The target, a Rieske domain-containing protein from Chloroflexota: MPLLNRRRAADASQFAFVARSEEVIAGVMTTVKIGGRKIILTRDAGQLYAVDGLCPHAAADLTQGSLRHWQLCCHEHNYCFDIRSGRIVWPEDEVYRLRRYEVVEQEGEILVKLSPPL

The starting design, a 76-residue minibinder: QEIEYTPEKRRAVHELLPKVAPYVSEGQREFMRRAQKRGTAKAASAILNFAYGQLEKNRGTPAYPYLQEIIRILEQ

In silico complex, binder last:
Amino acid sequence: MPLLNRRRAADASQFAFVARSEEVIAGVMTTVKIGGRKIILTRDAGQLYAVDGLCPHAAADLTQGSLRHWQLCCHEHNYCFDIRSGRIVWPEDEVYRLRRYEVVEQEGEILVKLSPPL
Amino acid sequence: QEIEYTPEKRRAVHELLPKVAPYVSEGQREFMRRAQKRGTAKAASAILNFAYGQLEKNRGTPAYPYLQEIIRILEQ
Repeated sequence: MPLLNRRRAADASQFAFVARSEEVIAGVMTTVKIGGRKIILTRDAGQLYAVDGLCPHAAADLTQGSLRHWQLCCHEHNYCFDIRSGRIVWPEDEVYRLRRYEVVEQEGEILVKLSPPL
Repeated sequence: QEIEYTPEKRRAVHELLPKVAPYVSEGQREFMRRAQKRGTAKAASAILNFAYGQLEKNRGTPAYPYLQEIIRILEQ
């Protein structure tokens, strides 16, 4: 389709389609793989969140843990994170942070902004 | 939200966690020891999250009724 020049560019090269809206259910972790990354999508209190699927402590698969409200806990050592901020909740004296991704929802599609390569 | 972690609740949880320990990983047993040592309301909240996270995984094991009891105690 032509018309690329007629849209103000959202930076389409940084946003990638990851899921349809109906695939992401509140309180349920939905995993997607894109750009070499495992990303967890979920909803809480009407908000859509996208976070790294690997625990920042030991790279454990967070989908094997538990999600309770906005708290996501890793199954290996029960490190718990607030998915809204990425901040560690338990243990409270640790400094690990769960990576978050900017996420948008448009016309039944969910897109995630992938960060630049490290 | 805020768990009232009385000495009575802490003692009861301390007696229940060892009955769950054989059915979870070493990392989760390390968590149990760390959280019970802290004995704070935040540690109790972490134990509650742990119990919920283990419940489905243990539906057929002897740990299941103990996980349920931990949840009931901490939500009182």

The site spans short strands and loops of the target, including R68, N78, W90 and the acidic run E92, D93 and E94. The binder faces it with helices 2 and 3. All structures and binding effects here are computed predictions, presumably sensible but not measured. Each mutant is compared with the parent, the best design so far.

## Positions 28 and 57

Problem: What happens with Q to Y at position 28, in helix 2, and K to Y at position 57, in helix 3?

Solution: The modelled interaction gets much weaker. In the parent, Q28 and K57 hydrogen-bond to the target backbone at H75 and Q64, respectively. The mutant cannot be placed reliably. Bulky rings may suit these bonds poorly, though either mutation could be responsible.

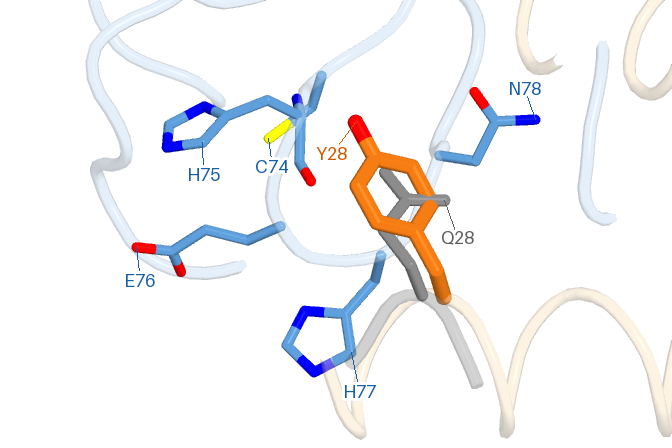
Q to Y at position 28, with the old side chain gray, the new one orange and target residues C74 to N78 blue. Only one of the repeated predictions is pictured each time, with dashes for its possible hydrogen bonds; the text counts only contacts that most of the models share.

## Positions 28 and 48

Problem: What about Q to T at position 28, with L to Q at position 48 in helix 3?

Solution: This mutant is expected to be a much weaker binder, and its pose is uncertain. Threonine may be too short to reach the target's H75, while glutamine may lose leucine's packing against the target's R68.

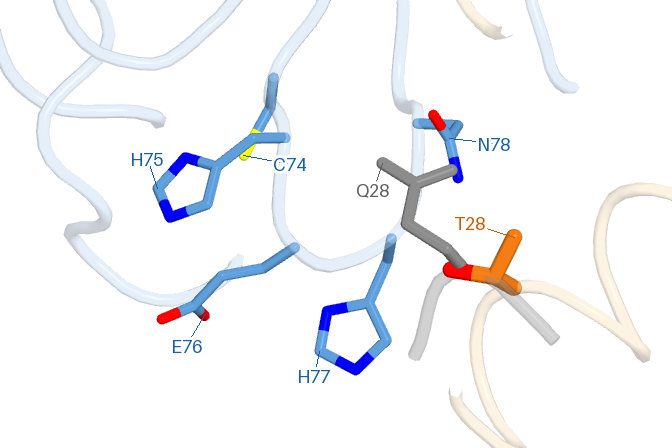
Q to T at position 28, beside target H75 and E76.

## Positions 34 and 43

Problem: How does R to I at position 34, in helix 2, fare alongside A to T at position 43, in helix 3?

Solution: The modelled interaction weakens. Isoleucine still rests on target W90 but gives up arginine's contact with P91 and salt bridges to D93 and E94. Binder T43 and T40 gain hydrogen bonds to target W90 and E92, respectively, while binder N49 loses one to Q71. The lost charge pairing plausibly outweighs the gains.

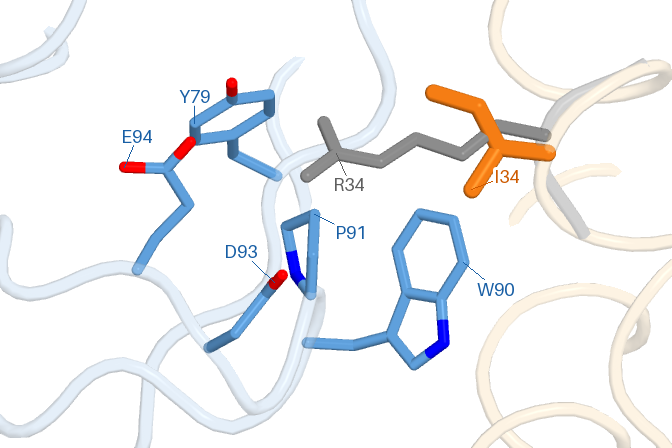
R to I at position 34, with target W90, P91, D93 and E94.

## Position 31

Problem: What does F to L at position 31, in helix 2, do?

Solution: A much weaker binder is expected. The parent's phenylalanine lies against target N78 and W90, and with leucine no dependable pose emerges. Hydrophobicity alone seems insufficient here, and the broad, flat ring probably matters.

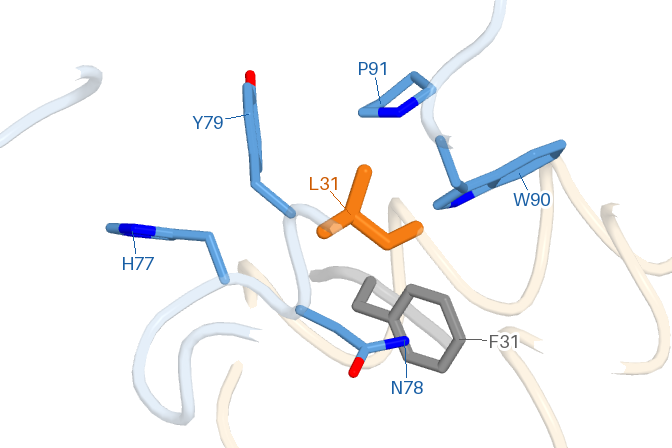
F to L at position 31, near target N78 and W90.

## Positions 25 and 34

Problem: What follows from S to T at loop position 25, together with R to K at position 34?

Solution: The modelled interaction is weaker, and the placement unclear. Binder S25 only grazes target E76, whereas R34 pairs with target D93 and E94. Lysine keeps the charge but lacks arginine's flat, branched tip, a possible cause that this pair cannot establish.

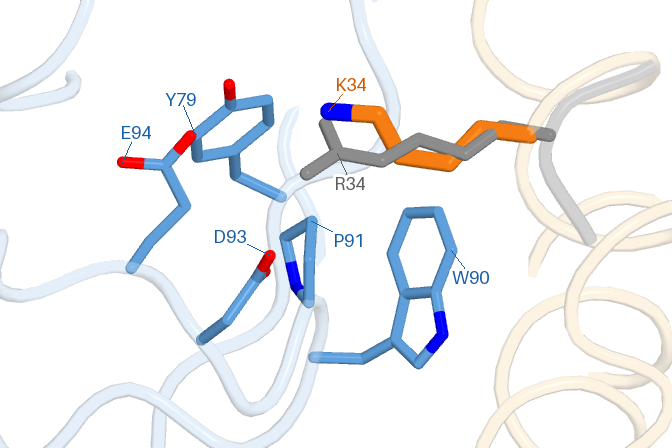
R to K at position 34, facing target W90, D93 and E94.

## Position 50

Problem: How does the design respond to F to E at position 50, in helix 3?

Solution: It is expected to bind far more weakly, with no trustworthy pose. F50 hardly meets target N78, so direct contact explains little. A charge may be costly where a hydrophobic side chain supports the binder's helices.

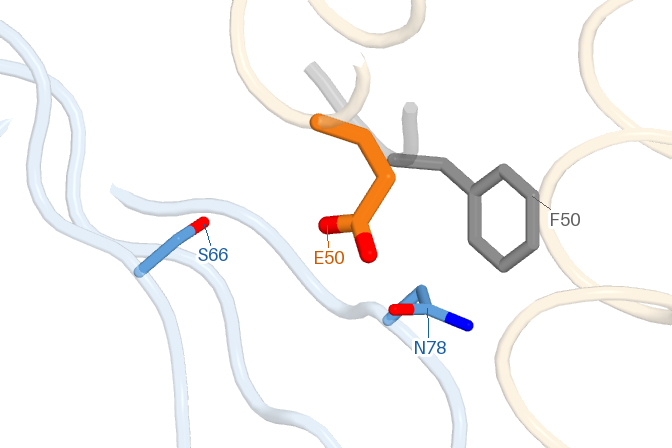
F to E at position 50, with target S66 and N78.

## Positions 38 and 48

Problem: Take R to H at position 38, in helix 2, and L to E at position 48. What is the effect?

Solution: The modelled interaction stays about the same, and the parent is kept. Histidine still packs against target W90 but lacks arginine's salt bridges to E92 and D93, and binder E48 only brushes target R68. Binder K57 loses its bond to target Q64, while binder T40 gains one to E92, perhaps compensating.

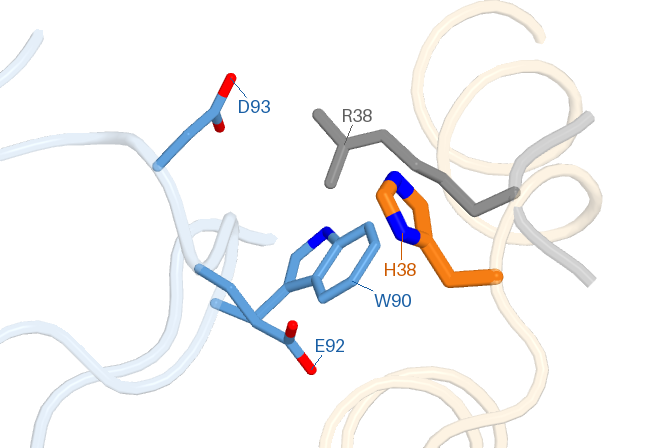
R to H at position 38, beside target W90, E92 and D93.

## Positions 30 and 49

Problem: Where do E to D at position 30, in helix 2, and N to W at position 49, in helix 3, lead?

Solution: They lead to a weaker modelled interaction, with the pose unresolved. Binder E30 scarcely reaches target H77, but N49 hydrogen-bonds to target R68 and Q71 and rests on C73. Tryptophan probably cannot reproduce that compact polar fit, although its effect is not isolated.

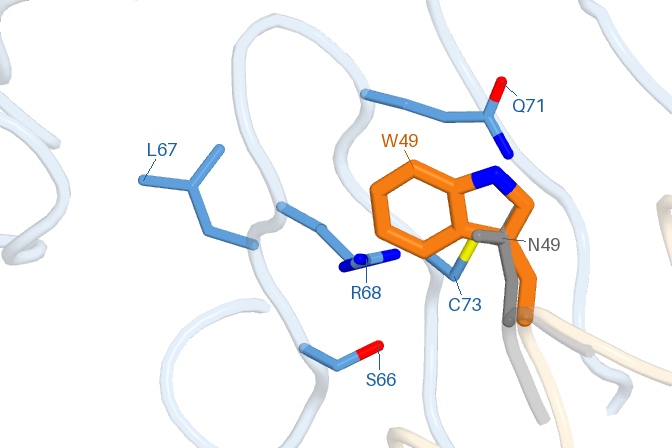
N to W at position 49, with target R68, Q71 and C73.

## Position 40

Problem: What comes of T to S at position 40, in the loop between helices 2 and 3?

Solution: The modelled interaction gets stronger, and this mutant becomes the parent. T40 has no steady partner, whereas serine hydrogen-bonds to target E92. Dropping the methyl group may let the hydroxyl turn toward the acid. Binder R34 also gains a hydrogen bond to target Y79, while binder K57 loses its bond to Q64.

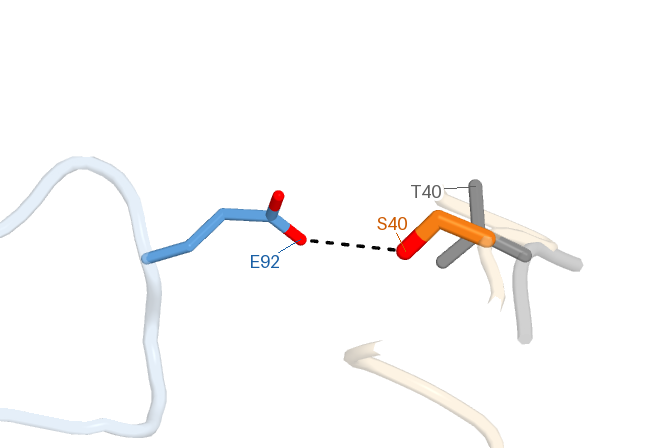
T to S at position 40, next to target E92.

## Position 5

Problem: Does Y to F at position 5, in a loop near the binder's N-terminus, make a difference?

Solution: The mutant is expected to be a weaker binder. Neither ring contacts the target consistently, so the interface does not explain the cost of removing the hydroxyl.

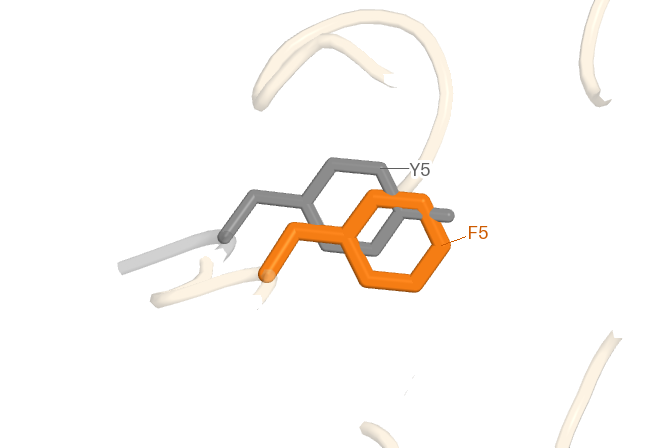
Y to F at position 5, with no target residue near enough to draw.

## Positions 40 and 46

Problem: What if S to K at position 40 joins A to M at position 46, in helix 3?

Solution: The modelled interaction becomes far weaker, and no reliable arrangement appears. In the parent, S40 bonds to target E92, while A46 touches target W90 and hydrogen-bonds through its backbone to N78. Methionine may crowd this close approach, or lysine may fit the loop poorly.

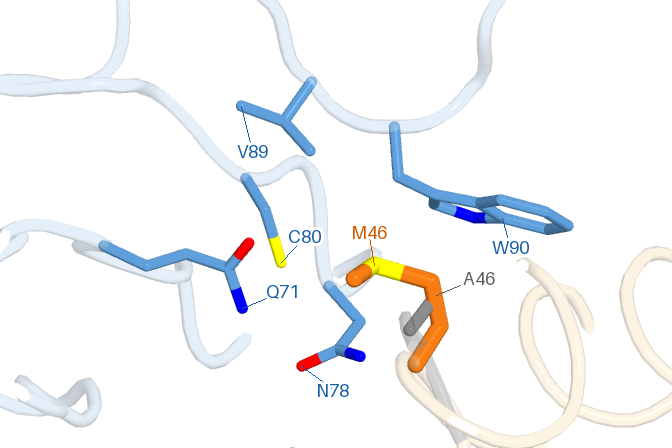
A to M at position 46, among target N78, C80 and W90.

## Positions 40 and 48

Problem: How do S to E at position 40 and L to V at position 48 play out?

Solution: Expect a much weaker binder. Serine's hydrogen bond gives way to a negative charge close to target E92, which probably repels it. Valine also loses leucine's light touch on target R68, so the cost may be shared.

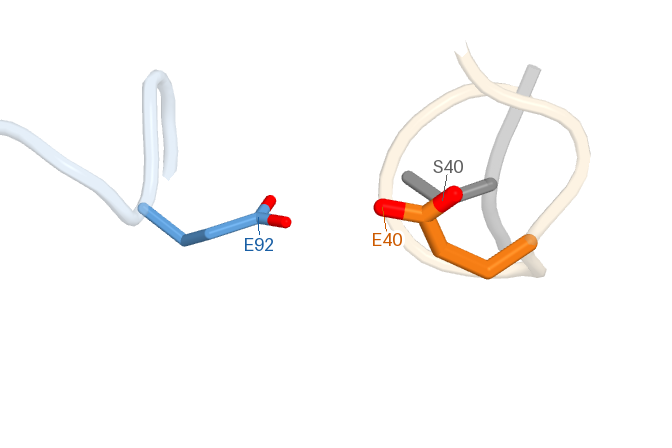
S to E at position 40, beside target E92.

## Position 35

Problem: What results from A to Y at position 35, in helix 2?

Solution: The modelled interaction weakens sharply, leaving the pose in doubt. Alanine sits directly against target W90, where there is probably no room for a large ring.

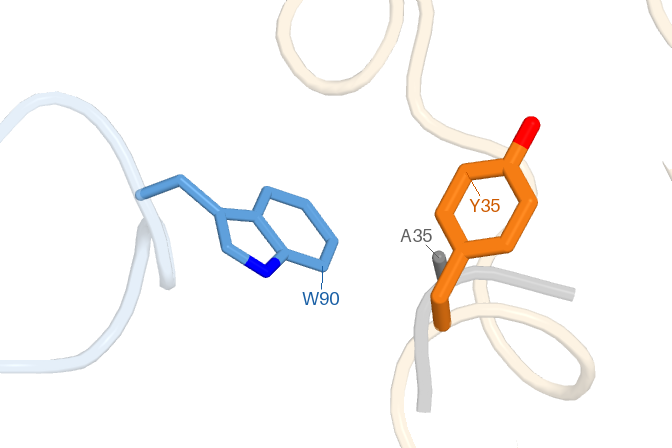
A to Y at position 35, with target W90.

## Positions 35 and 38

Problem: And A to M at position 35, combined with R to K at position 38?

Solution: This design is expected to be a far weaker binder and has no convincing placement. Both parent residues lean on target W90, and R38 also pairs with target E92. Crowding at position 35 would fit the tyrosine result too, but lysine may contribute.

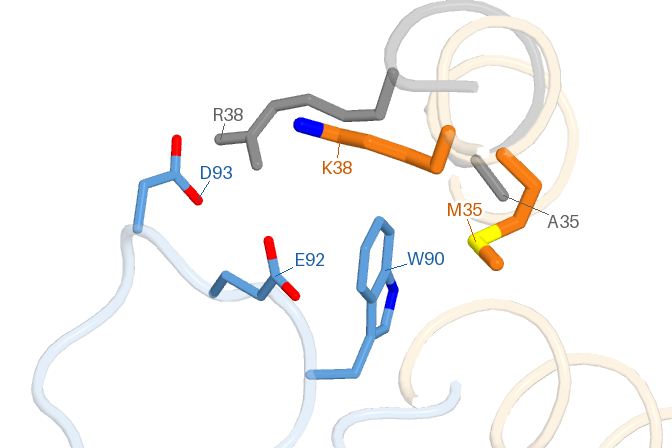
R to K at position 38 and A to M at position 35, with target W90, E92 and D93.

## Positions 31 and 43

Problem: What do F to Q at position 31 and A to F at position 43 do together?

Solution: They make the modelled interaction much weaker, and the new contacts cannot be read reliably. Binder F31 and A43 both touch target W90. Losing a ring at one position and forcing one in at the other could each spoil that fit.

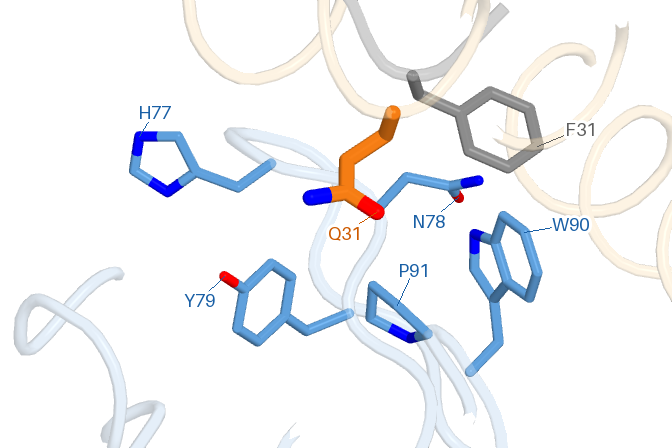
F to Q at position 31, near target N78, Y79 and W90.

## Position 46

Problem: How does A to N at position 46 compare with the parent?

Solution: It is expected to bind much more weakly, with no settled pose. Alanine's small size probably lets the binder backbone reach target N78 beside W90. Both polar asparagine and the earlier methionine add bulk there.

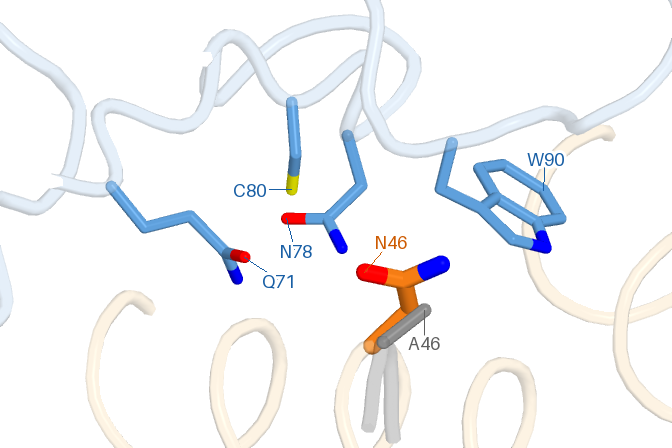
A to N at position 46, with target Q71, N78 and W90.

## Position 31 again

Problem: What is the effect of F to K at position 31?

Solution: The modelled interaction is far weaker, and the binder's location uncertain. A flexible, charged chain replaces the ring against target N78 and W90. Like leucine and glutamine, lysine lacks the aromatic face this spot seems to favor.

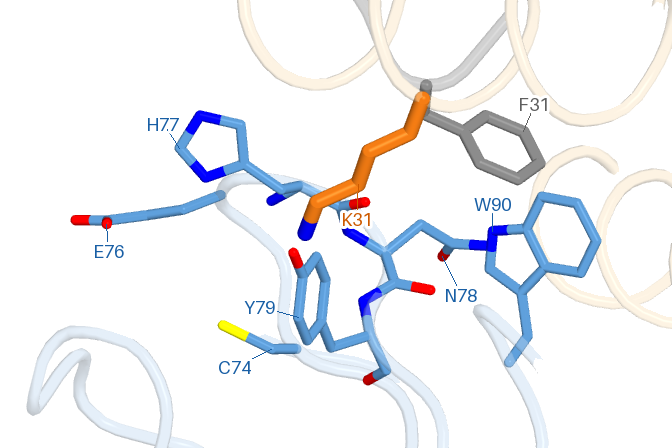
F to K at position 31, laid onto the parent's pose, with target N78, Y79 and W90.

## Positions 5 and 50

Problem: What happens when Y to F at position 5 accompanies F to M at position 50?

Solution: The modelled interaction gets much stronger, and both mutations are kept. F5 has no steady target contact, and M50, like F50, only skims target N78. Elsewhere, binder K42 gains packing against target V89, and binder S45 gains hydrogen bonds to R68 and Q71, while binder R34 loses its links to Y79 and E94. Since the position 5 mutation alone is unfavorable, methionine appears to make the difference, at least alongside F5. Flexible and, unlike glutamate, hydrophobic, it may let helix 3 settle better.

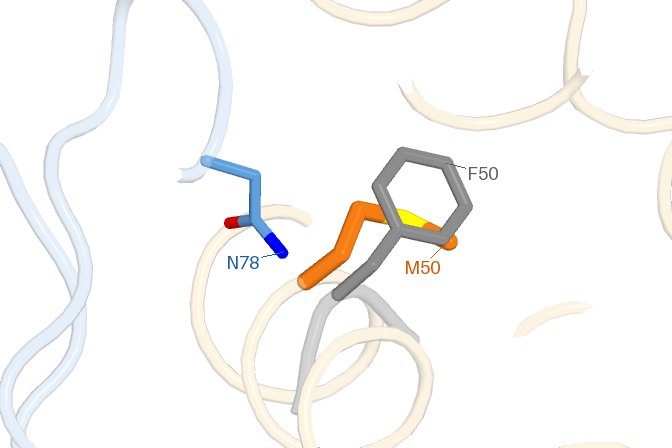
F to M at position 50, beside target N78.

## The overall design

The best design carries Y to F at position 5, T to S at position 40 and F to M at position 50, and is expected to be a much stronger binder than the start.

Its sequence: QEIEFTPEKRRAVHELLPKVAPYVSEGQREFMRRAQKRGSAKAASAILNMAYGQLEKNRGTPAYPYLQEIIRILEQ

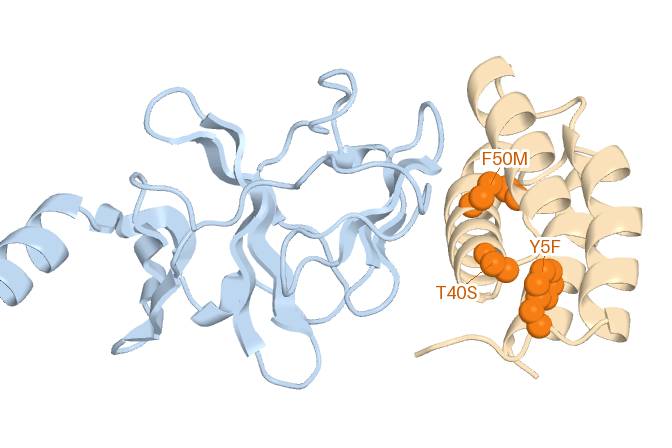
The final complex, with the target pale blue, the binder pale orange and side chains that differ from the start as orange spheres.

What does this target want? The predictions favor a close fit around its W90, with aromatic F31 and small alanines at binder positions 35, 46 and probably 43. Facing its acidic loop, they favor serine at position 40 and probably arginine at 34, while position 38 can accept histidine in at least one combination.

Polar binder residues Q28, S45 and N49 supply hydrogen bonds to the target's backbone and to its R68 and Q71, and binder L48 and Y52 lie against R68. Position 50 does best with a flexible hydrophobic side chain. The predictions argue against removing the ring at 31, adding bulk at 35 or 46, and placing an acid at 50 or, probably, at 40.